# Fitting a helical minibinder to a DinB-like domain

A methionine, long, flexible and oily, lay partway along a helix of our target, with little alanines and a glycine for neighbors. The target was a bacterial DinB-like domain protein, and its prospective partner was a minibinder of 69 residues.

The target sequence: MLSDFLDEYRRYRLLGEKAIAQLPDDALNRIPAADANSVAMLMRHVGGNLASRFTNFLAEDGEKPWRERDTEFETRDYTRAEVDEWWARGWSVLEREVGALADADLARTVHIRGQPLTVHQALCRSLAHVAMHVGQIVLLAREATGDRWQTLSIPKGKSAEYNRSPTLEKRPH

The starting binder: MDEFFRDFLDQLRRSRARSGDGDNAAFVDSLLDEFLASLWFQLFLRRHFGSEADREAFVRRVRRYVGSY

Predicted complex (target, then binder):
């Protein structure tokens, strides 16, 4: 069970990173529509969210006092180095903390803003959050790259049922 | 959950409508297929819908929403 979660998290990280690698530098901070987020904002948000949720995962609330959640969605010009660092740090925290869990931990209770949930529920909720924001990143990167977009190719995980969707490389451009 | 799920679907819908013509629509449909096949979405369906028919009906509703315009 835990290995399935880790495989899915790693798949979404790789999808996001492959899309980000194709993103033109001048599109990094582009706001696609009113009330929407740039790729830079999404990278910072994903990184910050993962760091908040998973630092000392079994011992601390998933909303940390040091997290500046509202500033994650404020418009500003990020450098690529800044958001790469936020992104990488959040994923490093997830790998360390979730990689240290055993399947017996899935039923344990954790809290987010004081609200109780099981470890299993927290992993599923954060995976949904990552999947949706990575999907937004992929969409924006493809739109910004245009005709030069290279199809995303990532090895399938063990959960073939969950990964049996047509990959993006199989669709017409 | 429901708020950022709606935000994602709205972005897909807007992006699909933006081109109007097939290439971007096919790309958005492929991205939606990846999302619908994900572990978290399959677990969500099983938690909220007791029958396969209800799960399939919900998936059809999601696809119509993204592709309705």
């Amino acid at each position: 069970m835990l290995s399935d979660f880790l495989d899915e998290y790693r798949r979404y990280r790789l999808l996001g990173e492959k899309a980000i690698a194709q993103l033109p530098d001048d599109a990094l901070n582009r706001i696609p529509a009113a009330d929407a987020n740039s790729v830079a904002m999404l990278m910072r948000h994903v990184g910050g969210n993962l760091a908040s949720r998973f630092t000392n995962f079994l011992a601390e609330d998933g909303e940390k006092p040091w997290r500046e959640r509202d500033t994650e969605f404020e418009t500003r010009d990020y450098t690529r180095a800044e958001v790469d660092e936020w992104w990488a740090r959040g994923w490093s925290v997830l790998e360390r903390e979730v990689g240290a869990l055993a399947d017996a931990d899935l039923a344990r209770t954790v809290h987010i803003r004081g609200q109780p949930l099981t470890v299993h529920q927290a992993l599923c909720r954060s995976l949904a959050h990552v999947a949706m924001h990575v999907g937004q990143i992929v969409l924006l990167a493809r739109e910004a790259t245009g005709d030069r977009w290279q199809t995303l190719s990532i090895p399938k995980g063990k959960s073939a049922e969950y990964n049996r969707s047509p990959t993006l490389e199989k669709r017409p451009h | 959950m429901d708020e950022f799920f709606r935000d994602f679907l709205d972005q897909l819908r807007r992006s699909r409508a933006r081109s109007g013509d097939g290439d971007n629509a096919a790309f958005v449909d492929s991205l939606l297929d990846e999302f619908l096949a994900s572990l978290w979405f399959q677990l969500f369906l099983r938690r909220h819908f007791g029958s396969e028919a209800d799960r399939e009906a919900f998936v059809r509703r999601v696809r119509r929403y993204v592709g309705s315009y």

All the structures and effects here were computed, by predicting each complex and judging its interface, and none was measured. Each candidate was made from the best design so far, which I'll call the template. The starting design had no reliably predicted position on the target.

## The binder's helices

The first candidate changed Phe5 to Tyr in binder helix 1. Under this replacement, the predicted affinity hardly moved. Tyrosine kept the aromatic ring and added a hydroxyl, but neither version docked convincingly, so there were no contacts to compare. The starting design remained the template.

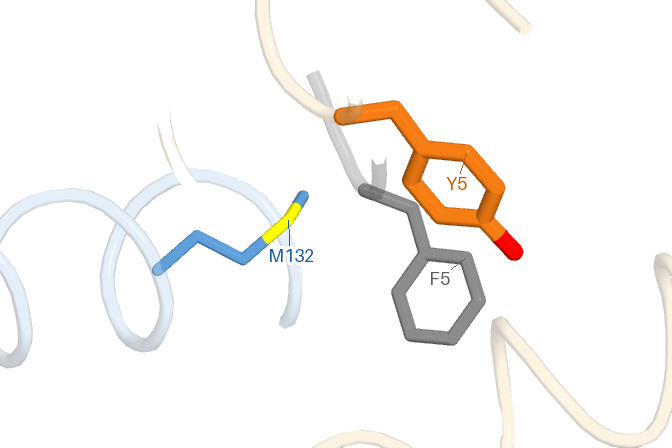
Binder Phe5 to Tyr beside target Met132, with the old side chain gray, the new one orange and the target blue. In every panel, a dashed line is a polar contact in that particular model; the discussion ignores those that don't recur across predictions.

Next came Phe8 to Leu in helix 1, together with Leu31 to Ile in helix 2. This variant looked like a worse binder than the template in the prediction. One replacement removed a ring and the other moved a branch closer to the backbone. With the placement still uncertain, I couldn't blame either, and both were dropped.

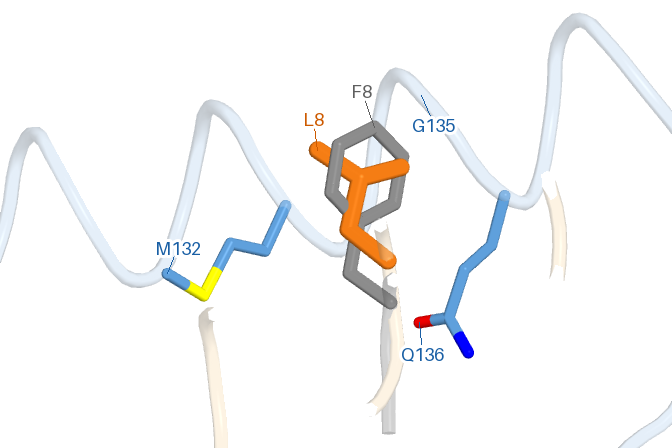
Binder Phe8 to Leu, with target Met132, Gly135 and Gln136.

With Gln11 to Phe, in helix 1, predicted binding weakened. A polar amide had become a bulky ring, yet the extra hydrophobic surface brought no settled docking. No dependable contacts explained the loss, and the template kept its glutamine.

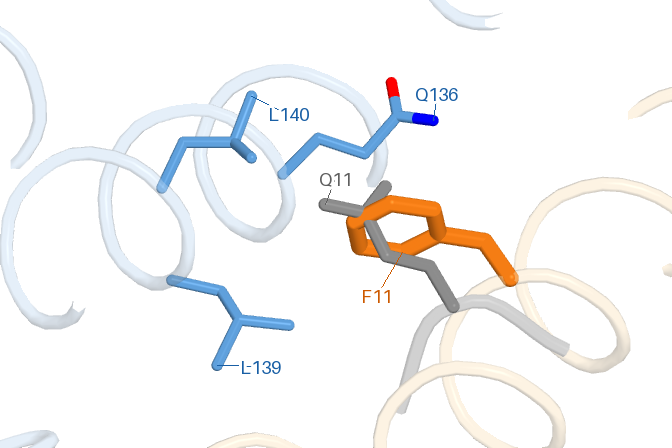
Binder Gln11 to Phe, with target Gln136, Leu139 and Leu140.

Under Leu31 to Asp, in helix 2, the computed affinity moved downward. Aspartate is costly to bury and less comfortable in a helix than leucine. Either property might have mattered, though the complex was too uncertain to tell. The leucine stayed.

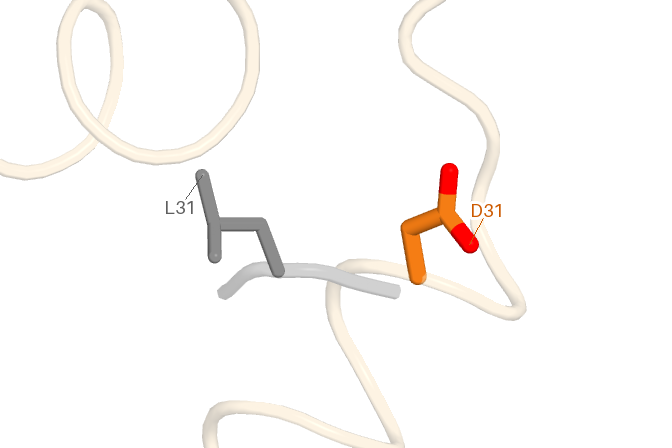
Binder Leu31 to Asp, with the old binder laid onto the new pose and no target residue near enough to draw.

Another candidate combined Asp7 to Asn in helix 1, Val28 to Arg and Glu34 to Leu in helix 2, and Trp40 to Phe in helix 3. It was predicted to be a poorer binder than the template and was set aside. It removed negative charges, added a positive one and shrank an aromatic side chain, and without a trustworthy pose I couldn't separate those effects.

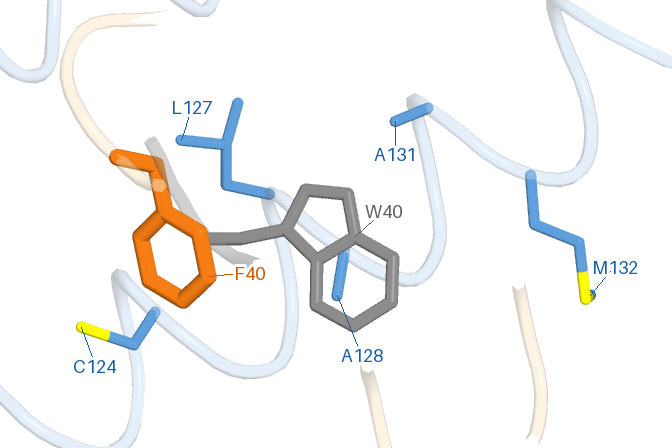
Binder Trp40 to Phe, with target Cys124, Leu127, Ala128, Ala131 and Met132.

With Tyr65 to Arg, in helix 4, modelled binding improved, and this candidate became the template. The binder now took a credible position on the target. Curiously, the arginine itself made no consistent contact there, so its contacts didn't explain the gain. Perhaps trading an aromatic ring for a charged, helix-friendly side chain acted through the binder's own fold.

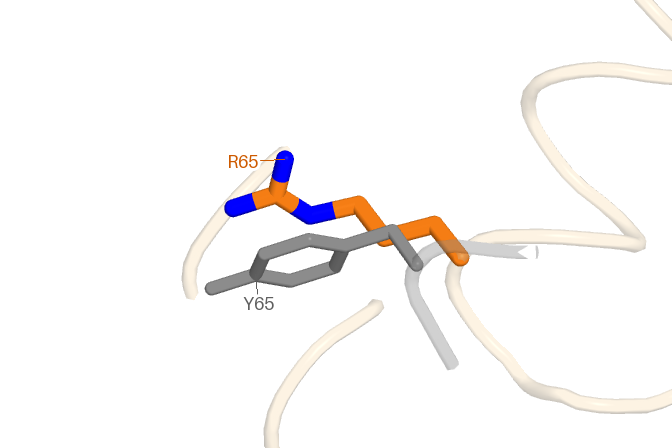
Binder Tyr65 to Arg, with no target residue near enough to draw.

## Along the target helix from Met132 to Arg142

Under Asn24 to Arg, in binder helix 2, the expected affinity fell. The asparagine had made a hydrogen bond to target Arg142, and after the replacement the docking became uncertain again. A plausible reading was that a neutral partner for that arginine had given way to a repelling positive charge. The template was unchanged.

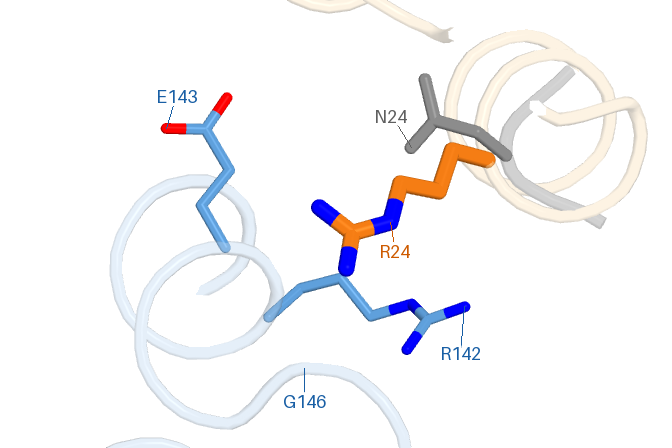
Binder Asn24 to Arg, with target Arg142, Glu143 and Gly146.

The variant carrying Phe4 to Asp and Gln11 to Ala, both in helix 1, looked like a better binder than the template in the model. Binder Phe4 had rested against target His129, Met132 and His133, which the aspartate only grazed. Binder Gln11 had leaned on target Gln136 and hydrogen-bonded to it, whereas the alanine just brushed target Leu139.

The binder also shifted, parting its Phe27 from target Trp149 and its Ser38 from target Tyr12. Those lighter contacts hardly accounted for a gain. Smaller side chains may have let the helix settle differently, but neither replacement was tested alone. Both went into the template.

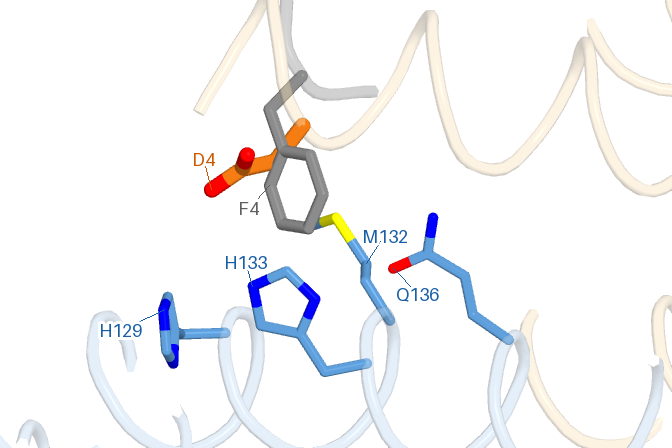
Binder Phe4 to Asp, with target His129, Met132, His133 and Gln136.

## The flanks of the site

With Phe44 to Gln, in helix 3, predicted binding weakened. The phenylalanine had no lasting target contact, and the glutamine only skimmed target Arg125, but the whole binder moved. Its Asp4 gained packing and a hydrogen bond with target His129, and its Ser15 a hydrogen bond to target Glu143. Meanwhile, binder Phe8 left target Gly135, and binder Leu39 left target Asp4 and Glu8. I inferred that the ring might support the binder from within. It was retained.

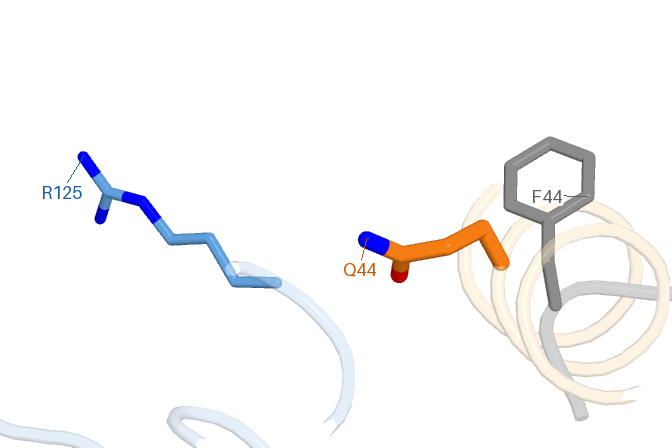
Binder Phe44 to Gln, with target Arg125.

Then came Ala11 to Lys in helix 1, Asp21 to Tyr in a loop, and Leu31 to Ile and Ala37 to Ser in helix 2. Under these replacements, the computed affinity dropped steeply, and the template stood. The candidate no longer docked reliably.

Beforehand, binder Ala11 had lightly touched target Leu139 and binder Leu31 had nestled against it, while the other two positions made no regular contact. A long, charged lysine or a differently branched isoleucine might have fitted that hydrophobic spot poorly, but the combination isolated neither.

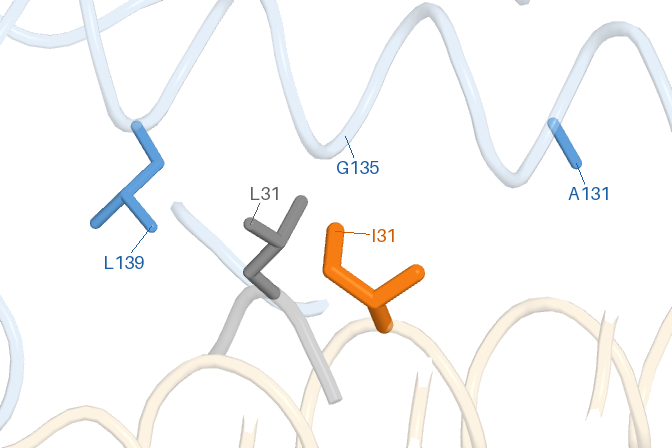
Binder Leu31 to Ile, with target Ala131, Gly135 and Leu139.

The next candidate joined Ser15 to Ala in helix 1 and Asn24 to Arg in helix 2 with Leu43 to Ile and Arg47 to His in helix 3. It was predicted to be a better binder than the template, and all four replacements were carried forward.

Binder Ala15 grazed target Leu139, as the serine had. Binder Arg24 gave up the hydrogen bond to target Arg142 and put a like charge beside it. Binder Leu43 had lain against target Phe5, His120 and Cys124, of which isoleucine kept only Cys124, and binder His47 lost the arginine's contact with target Gln121. As the pose shifted, binder Phe27 regained target Trp149, while binder Arg18 stopped packing against target Glu143.

The recovered aromatic contact may have helped, but no single replacement could claim the credit. Remember that Asn24 to Arg had lost on its own, so its companions may simply have outweighed its cost.

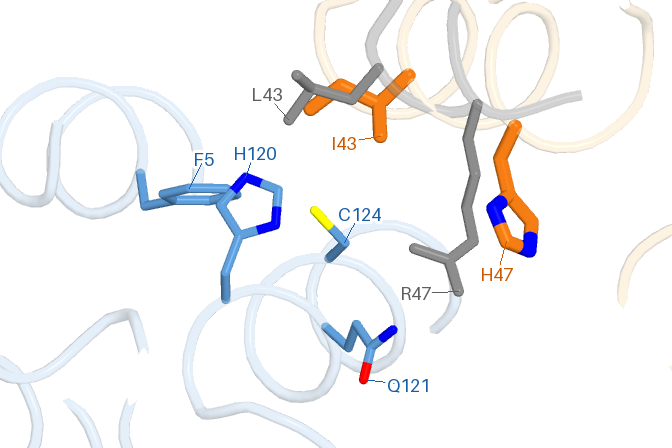
Binder Leu43 to Ile and Arg47 to His, with target Phe5, His120, Gln121 and Cys124.

With Phe44 to Gln, now tried in helix 3 of this template, modelled binding weakened sharply. Neither side chain held a steady contact with the target, yet the binder shifted and its Phe27 came away from target Trp149. On two templates, then, this polar replacement had disturbed contacts elsewhere, which again suggested a structural role for the ring. Phenylalanine stayed.

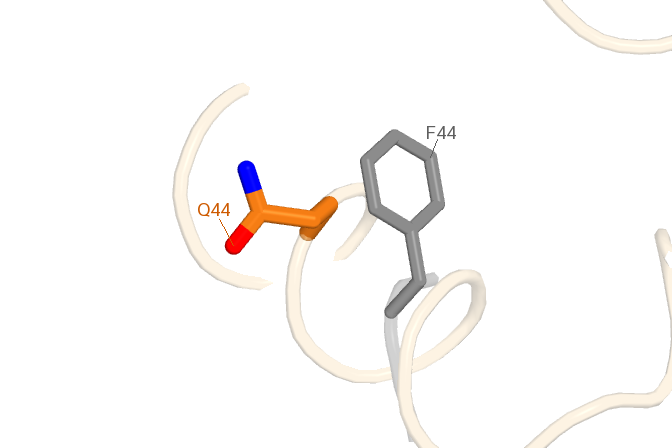
Binder Phe44 to Gln, with no target residue within drawing distance.

## The hydrophobic face

Under Leu12 to Phe, in helix 1, the predicted affinity moved far upward, giving us a new template. Both side chains pressed against target Leu139, but with phenylalanine present, binder Ala15 and Val28 closed around that leucine too. Binder Arg18 gained a hydrogen bond to the backbone of target Pro32, although binder Phe8 lost touch with target Gly135. The broader ring probably completed a hydrophobic cluster around target Leu139, and here the gain belonged to a single replacement.

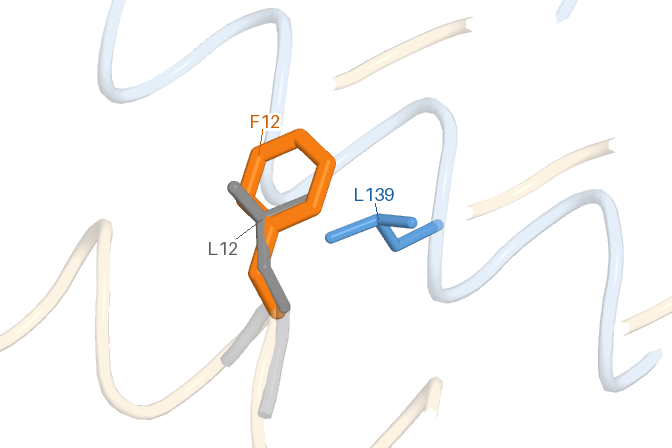
Binder Leu12 to Phe, with target Leu139.

The Leu39 to Thr variant, altered in helix 3, looked like a much worse binder than the template in the prediction and was discarded. Leucine had fitted against target Phe5, Glu8 and Tyr162, while threonine found no stable partner. The binder moved, separating its Asp4 from target Met132 and its Phe35 from target Tyr12. Binder Arg24 also drew away from target Arg142, but any relief from repulsion was evidently too little. Threonine was probably too short and polar for that largely aromatic patch.

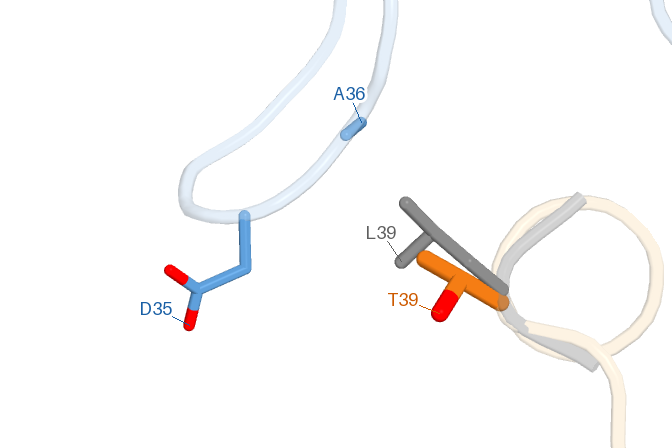
Binder Leu39 to Thr, with the old binder laid onto the new pose and target Asp35 and Ala36 drawn.

With Phe8 to Asn, in helix 1, computed binding weakened greatly. Asparagine still met target Met132, as the ring had, and even added a hydrogen bond to target Gln136. But the pose changed: binder Asp4 left target Met132, binder Phe35 left target Tyr12, and binder Arg18 lost its bond to the backbone of target Pro32. A new hydrogen bond apparently couldn't stand in for the ring's bulk, and the template kept Phe8.

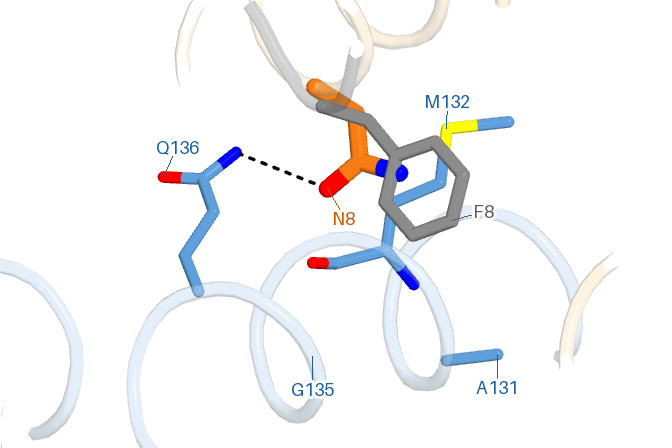
Binder Phe8 to Asn, with target Ala131, Met132, Gly135 and Gln136.

## The interface as a whole

The best design was the candidate that introduced Leu12 to Phe. It had inherited Phe4 to Asp, Gln11 to Ala, Ser15 to Ala, Asn24 to Arg, Leu43 to Ile, Arg47 to His and Tyr65 to Arg. Its interface was confidently modelled, and it was predicted to bind far better than the start.

Its sequence: MDEDFRDFLDAFRRARARSGDGDRAAFVDSLLDEFLASLWFQIFLRHHFGSEADREAFVRRVRRRVGSY

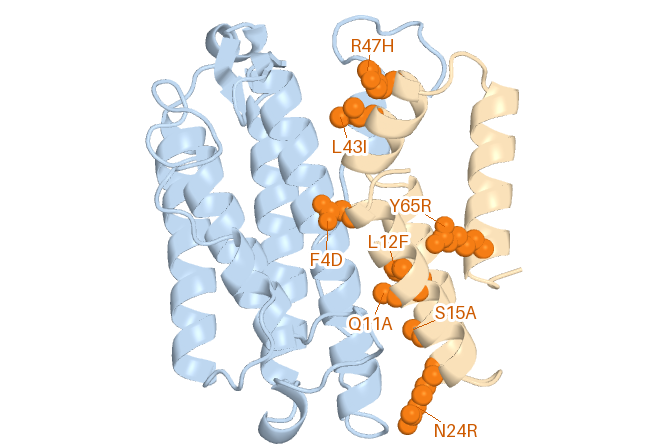
The whole final complex, with the target pale blue, the binder pale orange and side chains that differ from the start as orange spheres.

So what did this target want? The predictions favored broad hydrophobic cover along one of its helices. Binder Phe5 and Phe8 covered target Met132, while binder Phe12, Ala15, Val28 and Leu31 surrounded target Leu139, and binder Phe27 reached target Val138, Arg142 and Trp149. Toward the other end, binder Phe35 and Trp40 met target Tyr12 and Ala131, and binder Leu39 and Ile43 met target Phe5 and Tyr162.

Around that core, salt bridges joined binder Arg18, Arg24 and Glu34 to target Glu143, Asp147 and Arg11, respectively, and binder Ser38 and Trp40 hydrogen-bonded to target Tyr12. No candidate isolated the value of those polar links.

The clearest predicted preferences were for aromatic rings at binder positions 8 and 12, a hydrophobic side chain with leucine's reach at 39 and, away from direct contact, phenylalanine at 44 and arginine at 65. More tentatively, they favored a small residue at 11 and leucine at 31. Above all, they argued against trading the hydrophobic residues at 8, 39 and 44 for polar ones, even when the trade brought a new hydrogen bond.